Researcher: A proline sits on a strand in the middle of this target's binding surface, with greasy strand residues around it and a lysine-rich loop close by. The target is a DUF5655 domain-containing protein from Alphaproteobacteria, and the binder is a three-helix minibinder.
Target sequence: MKFAQSLGSDVEIAPKKTSVSLRRKKQFALITPAIKTRIDLGVALKGEEPTARLETYNAMCSHRIRLEAVSDFDDDAKGWVKDAYSRSG
Starting binder: GLREELKRAARDFAEFIVYVIFGEGSPEEQQAEFEAHKRRIAALVKQLGLTEEEYNAIAAESQ

Predicted structure:
């Protein structure tokens, strides 16, 4: 099964000025380009223990995953995004 | 101006990541486009002469 199919069709893609928000009933992810040409992928996983890959972030998205290449969006990152999606519905 | 171009480049990069998350594209094509977005932002940062702190301030302007 492709990762895209594990997220439901109810995802709203909401562009902002410099970022993109992914939402269901509430925001579950926030995609923000950061300096040094990386992506900060914010995920709403309140209560999750931080790790080296899943860092604390801010009040809107409790954690972030840094992406410096497409390969950084790996099974761990996909799992965290799916978890955040599941919690937001 | 160059600051507005940078903000548009940032949003374009973020929109591309939506495609990476949901898309079925070739990994090689996705990585090439990822690098192109990185180069576009890096060039604008250089043209504007921005420090990391200054870029973060502009990116934090959620408008």
């Amino acid at each position: 099964m492709k990762f895209a199919q594990s997220l439901g069709s109810d995802v709203e893609i909401a562009p902002k000025k410099t970022s993109v928000s992914l939402r269901r009933k509430k925001q579950f992810a926030l995609i923000t380009p950061a300096i040094k040409t990386r992506i900060d992928l914010g995920v709403a996983l309140k209560g999750e223990e931080p790790t080296a890959r899943l860092e604390t972030y801010n009040a809107m998205c409790s954690h972030r995953i840094r992406l410096e290449a497409v390969s950084d969006f790996d099974d761990d990152a996909k799992g965290w995004v799916k978890d955040a999606y599941s919690r937001s519905g | 101006g160059l600051r507005e171009e940078l903000k548009r480049a940032a949003r374009d990069f973020a929109e591309f990541i939506v495609y990476v998350i949901f898309g079925e594209g070739s990994p090689e094509e996705q990585q090439a486009e990822f690098e192109a977005h990185k180069r576009r932002i890096a060039a604008l940062v250089k043209q504007l002469g921005l420090t990391e702190e200054e870029y973060n301030a502009i990116a934090a302007e959620s408008q």
What does the binder do around that proline, P33?

Modeller: Helix 1 of the binder lays A10, F13 and A14 against it, and Y55 from helix 3 hydrogen-bonds to its backbone. Around it, binder I17 covers target I31 and I39, F34 on helix 2 rests on I39, E68, A69 and V70, and the start of helix 1 faces the target loop K16, K17, T18 and S19. Every structure and every binding effect we discuss is computed; none has been measured.

Researcher: The first candidate is R11→D/F34→W. In the template, R11 lies along target K17, and F34 covers I39, E68, A69 and V70. Does the pair favour or disfavour binding?

Modeller: It is predicted to disfavour binding, so the template stays. D11 makes only slight contact with the lysine loop, while W34 keeps the phenylalanine's patch and adds L67. Binder Y55 also loses its hydrogen bond to P33. The short aspartate probably gives up arginine's packing, but the pair doesn't show which edit costs more.

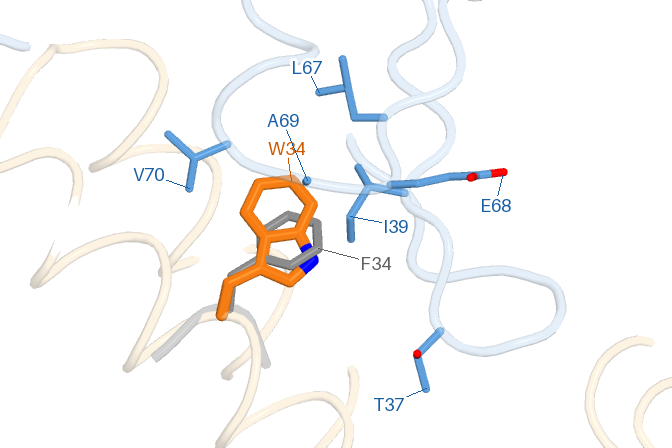
F34→W, with the old side chain in gray, the new one in orange and target residues in blue, including I39, L67, E68, A69 and V70. Dashes in these pictures mark polar contacts in a single prediction; the text follows the consensus of the predictions, so the two can differ.

Researcher: Next is K7→E/E52→D. K7 touches target T18 and sits near K17, another positive charge; E52 packs against I35. I'm curious whether this candidate holds the target more firmly than the template.

Modeller: Yes, more firmly, by prediction, and it becomes the template. E7 now packs on both K17 and T18, and D52 stays on I35. Elsewhere, binder R11 gains a hydrogen bond to the K17 backbone and S62 gains one to S19. A likely reason is that a negative charge suits K17 better than a positive one, though E52→D came along with it.

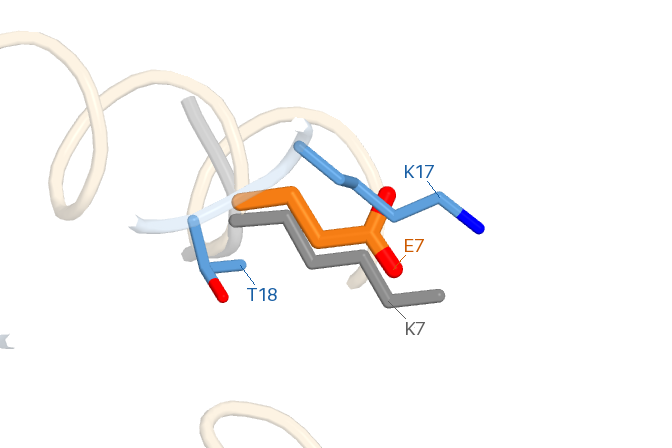
K7→E beside target residues K17 and T18.

Researcher: On the new template, A14→D/E35→R. A14 nestles against S19, V20, I31 and P33, while E35 only grazes target E68. Is the pair favourable or unfavourable?

Modeller: Strongly unfavourable, according to the model; the template is kept. The prediction doesn't settle on a reliable placement, so there are no new contacts to read. A charged aspartate among V20, I31 and P33 is the likelier problem, since E35 had little contact to lose, but the edits weren't separated.

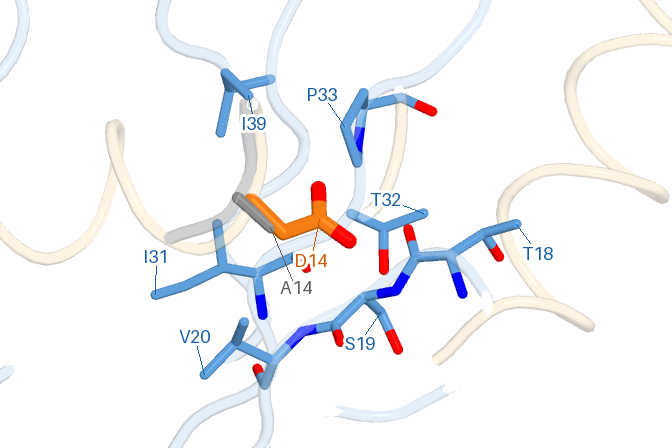
A14→D laid onto the earlier design's pose, near target residues S19, V20, I31 and P33.

Researcher: Now a single edit, I17→L. I17 packs on I31 and I39 in the middle of helix 1. Does it compromise recognition of the target?

Modeller: Yes, recognition is predicted to be compromised, and the template stands. Yet L17 keeps both isoleucines and even reaches L67. The contacts don't explain the loss; all we can say is that this spot seems sensitive to side-chain shape, even between two greasy residues of equal size.

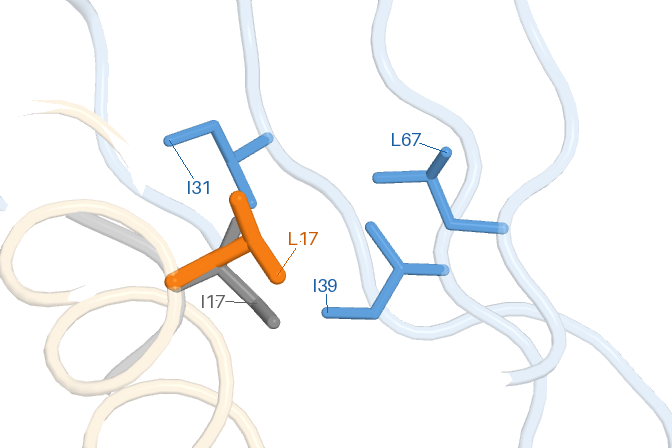
I17→L with target residues I31, I39 and L67.

Researcher: S62→N, at the end of helix 3. S62 packs on K17 and hydrogen-bonds to T18 and S19. Does the edit favour binding or disfavour it?

Modeller: Neither, by prediction: it ranks about level, and the template is unchanged. N62 keeps K17 and the T18 hydrogen bond but drops the one to S19, and the backbone of binder A59 loses its own hydrogen bond to T18. Both side chains are small and polar, which may be why the swap is tolerated.

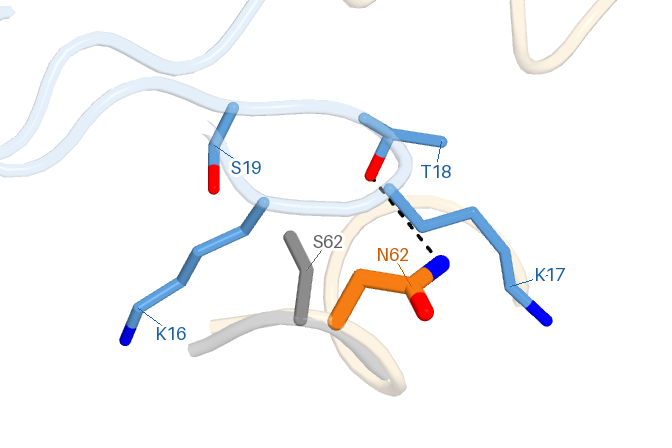
S62→N at the target loop K16, K17, T18 and S19.

Researcher: F13→V/I21→V trims two greasy residues of helix 1. F13 packs on P33 and I39; I21 packs on F3 and F73. Would this leave the target bound more firmly than the template does?

Modeller: No, less firmly, the model expects, so the template stays. V13 still touches P33 and I39, but V21 keeps only F73. A new salt bridge from binder E61 to K17 doesn't make up for it. Smaller side chains probably bury less greasy surface, though the pair can't divide the blame.

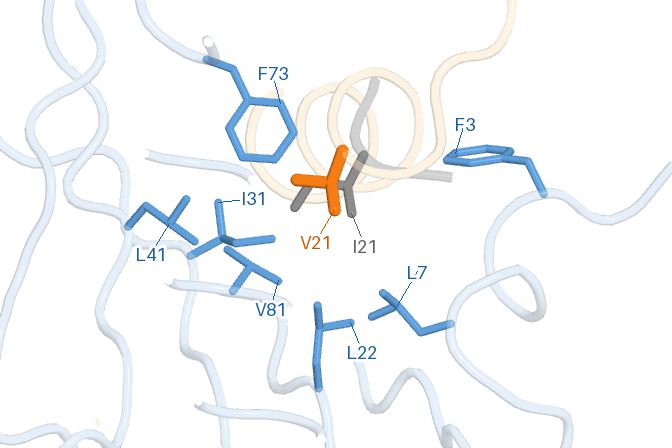
I21→V among target residues F3, L7, I31 and F73.

Researcher: A10→Y/E35→D. A10 is a small contact on T18, and E35 still only grazes E68. Favourable or unfavourable?

Modeller: Unfavourable in the prediction; the template holds. Y10 covers T18 and P33, while D35 has no steady contact. Meanwhile binder F34 lets go of I39, Y55 stops packing on P33, and the A59 backbone loses its hydrogen bond to T18. The bulky ring may be crowding its neighbours, but that is an inference from a paired edit.

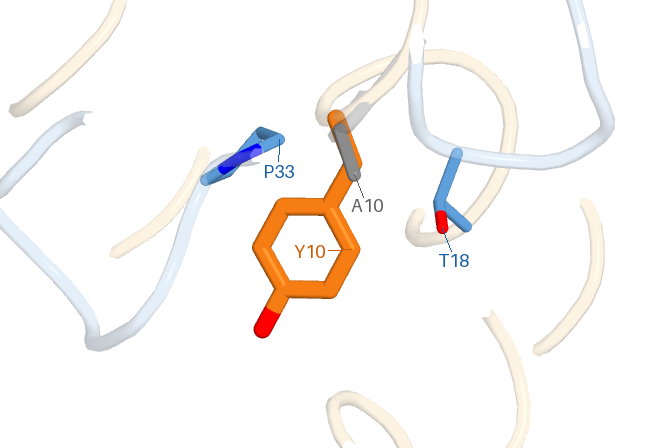
A10→Y with target residues T18 and P33.

Researcher: N56→S, alone, on helix 3. N56 packs against I35. Does this edit compromise recognition?

Modeller: No, recognition is predicted to improve, and this candidate becomes the template. S56 hydrogen-bonds to the backbone of A34, and S62 adds one to the T18 backbone. Some packing goes: A14 and Y55 on P33, and D52 on I35. The new polar contacts plausibly outweigh it.

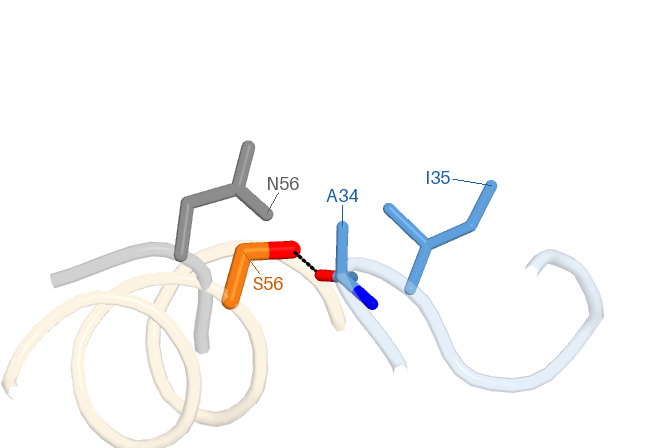
N56→S beside target residues A34 and I35.

Researcher: I17→V/Y55→F on that template. I17 packs on I31 and I39. Y55 hydrogen-bonds to the P33 backbone and packs on I35 and K36. Does the pair favour or disfavour binding?

Modeller: It disfavours binding in the model, and the template stays. V17 keeps both isoleucines. F55 spreads over P33, A34 and I35 but, lacking tyrosine's hydroxyl, has lost the hydrogen bond to P33; the S56 hydrogen bond to A34 goes as well. Those losses are a reasonable explanation, without clearing I17→V.

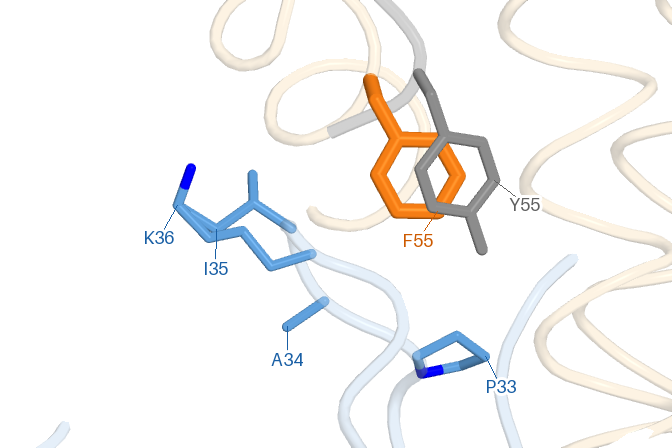
Y55→F with target residues P33, A34, I35 and K36.

Researcher: A59→K/S62→T. The A59 backbone hydrogen-bonds to T18, and S62 hydrogen-bonds to T18 and S19. I'd like to know whether this binds more firmly than the template.

Modeller: Less firmly, by prediction; no change of template. K59 packs on T32 and forms a salt bridge with target D40, but the backbone hydrogen bond at that position is gone. T62 keeps a hydrogen bond to T18 and loses S19. The new salt bridge apparently doesn't repay what the loop contacts lose.

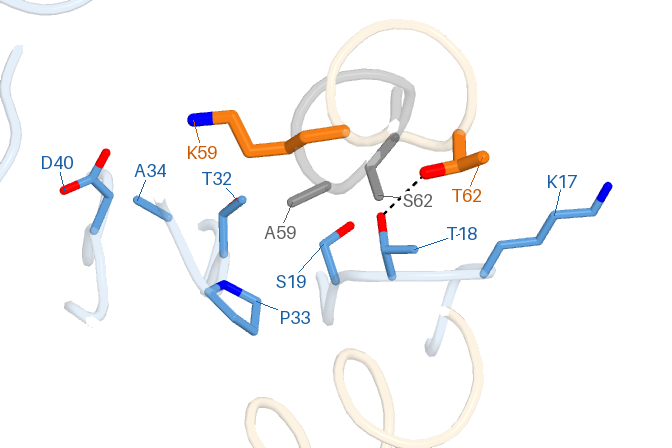
S62→T and A59→K near target residues K17, T18, S19, T32 and D40.

Researcher: I58→Q, a single edit on helix 3. I58 has only a faint contact with T18. Favourable or unfavourable?

Modeller: Strongly unfavourable, the model says, so the template remains. Q58 has no steady contact with the target, and S56 loses its hydrogen bond to A34. So little direct contact can't explain so large a drop. Perhaps I58 matters more for packing within the binder, where a polar glutamine would fit poorly.

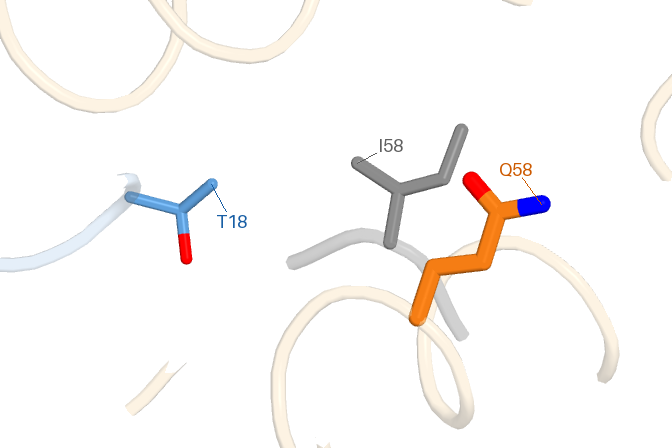
I58→Q near target residue T18.

Researcher: Q63→N, at the binder's last residue. Q63 lightly touches K16, L30 and M60. Does it compromise recognition?

Modeller: No, recognition is predicted to be unaffected, and the template carries on. N63 lightly touches K16 and K17 instead. One weak set of contacts replaces another, between two similar polar side chains.

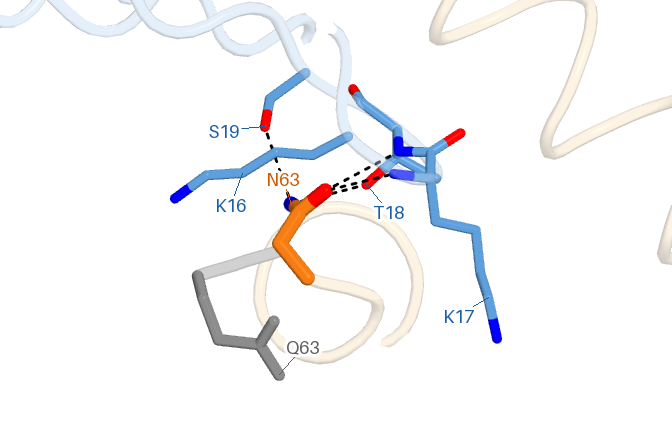
Q63→N at target residues K16, K17, T18 and S19.

Researcher: E15→M/F22→Q, both on helix 1. E15 packs on V20; F22 packs on L7 and V11. Does the pair favour or disfavour binding?

Modeller: It favours binding, by prediction, and becomes the template. M15 packs on I13 as well as V20, while Q22 has only loose contacts around F3 to S6 and I13. Greasy methionine suits that pair of target residues better than a charged glutamate, which may be the gain. What F22→Q contributes isn't isolated.

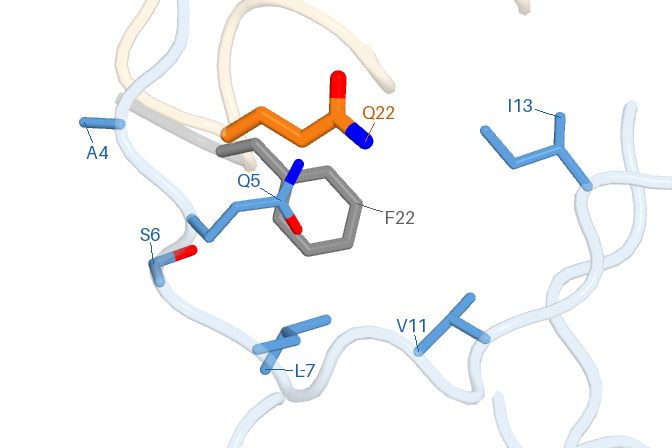
F22→Q among target residues A4, Q5, S6, L7, V11 and I13.

Researcher: A10→Y/K38→Y. A10 packs on T18. K38, on helix 2, packs on T37 and hydrogen-bonds to the E68 backbone. Is the target held more firmly than by the template?

Modeller: No, far less firmly in the prediction, and the template stays. Y10 reaches T18 and P33. Y38 swings its contacts to I35 and target R38, giving up T37 and E68. Binder D52 loses its salt bridge with K36, and Y55 its hydrogen bond to P33. Two bulky rings may disturb the neighbouring contacts, but their shares are unknown.

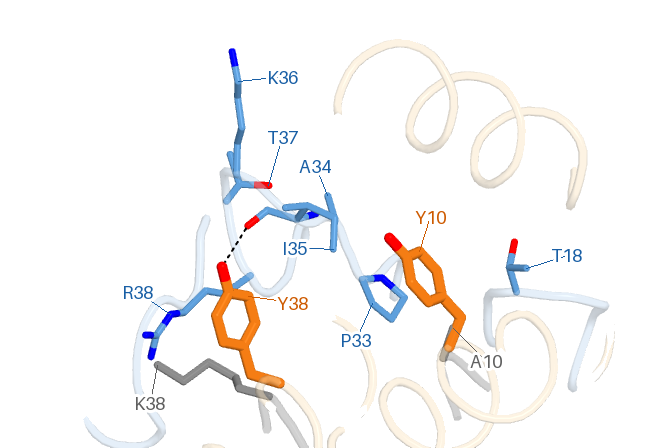
K38→Y and A10→Y with target residues T18, P33, I35, T37 and R38.

Researcher: S56→K/S62→G. S56 hydrogen-bonds to the A34 backbone; S62 packs on K16 and K17 and hydrogen-bonds to T18 and S19. Favourable or unfavourable?

Modeller: Favourable, by prediction, and it is the new template. K56 packs on I35. G62, with no side chain, pairs its backbone with those of K17 and T18, and the Q63 backbone hydrogen-bonds to K16. Glycine's small size may let the two chains come close, though K56 could also be helping.

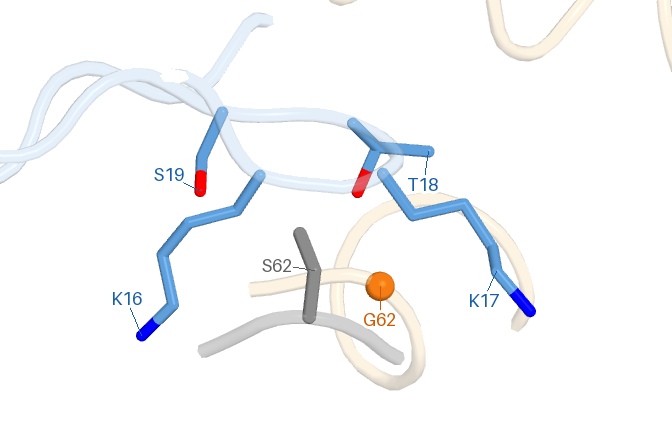
S62→G at the target loop K16, K17, T18 and S19.

Researcher: A10→F/R11→Y. A10 touches T18 and P33; R11 packs on P15 and hydrogen-bonds to the backbones of K16 and K17. Does the pair compromise recognition?

Modeller: Yes, severely, in the model; the template stays. F10 covers the same two residues as alanine did. Y11 packs on P15 and V20 but makes neither hydrogen bond to the loop, and the D52 salt bridge with K36 disappears too. Losing those polar contacts is a likely part of the cost.

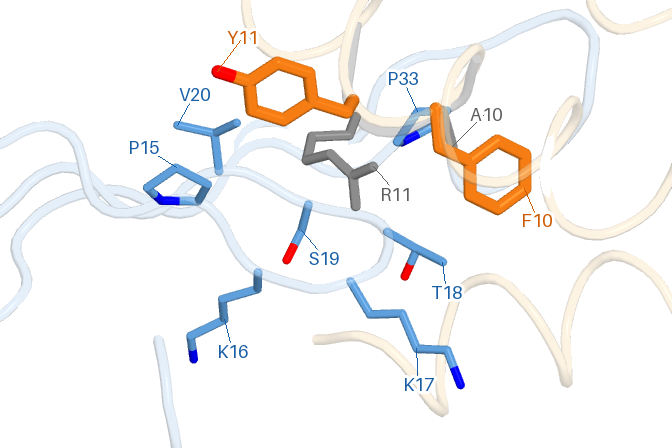
R11→Y and A10→F near target residues P15, K16, K17, T18, V20 and P33.

Researcher: A42→W/A59→Q. A42 just brushes K36. A59 packs on A34, and its backbone hydrogen-bonds to T18. Does this favour or disfavour binding?

Modeller: It strongly disfavours binding, by prediction, so the template is kept. W42 finds only a slight touch on T37. Q59 hydrogen-bonds to T18 and the P33 backbone and packs on T32 and P33, yet binder R11 loses its hydrogen bond to K16 and F34 its contact with L67. The contacts alone don't account for so large a loss.

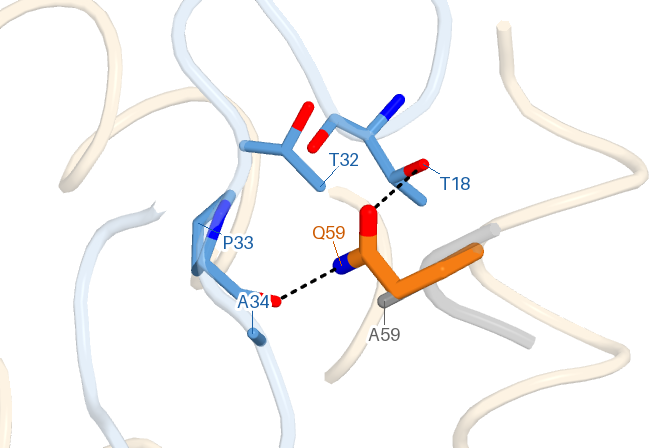
A59→Q with target residues T18, T32, P33 and A34.

Researcher: R11→Q/F16→L. R11 has the P15, K16 and K17 contacts just described; F16 barely reaches V70. Is the target held more firmly than by the template?

Modeller: Just as firmly, the model expects, so the template doesn't change. Q11 still packs on P15 and hydrogen-bonds to the K16 backbone, but not to K17. L16 has no steady contact. Glutamine can evidently keep part of arginine's polar role.

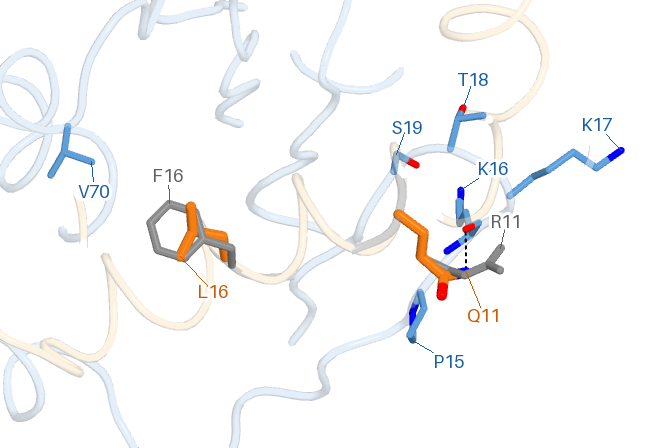
R11→Q and F16→L near target residues P15, K16, K17, T18 and V70.

Researcher: Which design ends up best?

Modeller: The template that came from S56→K/S62→G, predicted to bind far better than the starting design. Its differences from the start are K7→E, E15→M, F22→Q, E52→D, N56→K and S62→G.
Best design: GLREELERAARDFAMFIVYVIQGEGSPEEQQAEFEAHKRRIAALVKQLGLTDEEYKAIAAEGQ

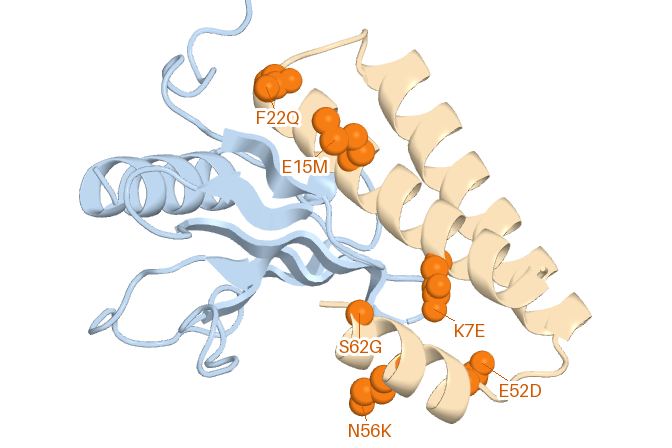
The whole complex, target in pale blue and binder in pale orange, with the side chains that differ from the start shown as orange spheres.

Researcher: So what does this target want from a binder?

Modeller: The predictions favour a greasy centre with polar contacts around it. Against I31, P33 and I39, keep F13 and I17 and leave A14 small and uncharged; leucine at 17 lost on its own. F34 serves the I39 and V70 patch, and methionine at 15 suits I13 and V20.

At the lysine loop, the favoured choices are glutamate at 7 and, at 11, a long polar side chain, arginine or glutamine. Position 62 accepts serine or asparagine equally, and glycine appears in the best design. Keep alanine at 10 and 59: every larger residue tried there came in a losing candidate, though always with a partner edit. On helix 3, keep Y55 for its hydrogen bond to P33, and I58 despite its faint contact. At 56, serine beat asparagine on its own, while lysine's share is untangled from glycine's only by further testing.

Avoid charge in the greasy centre, bulk where alanine sits, and trading a polar contact with the target's backbone for more surface. Whether any of these designs really binds is still unknown.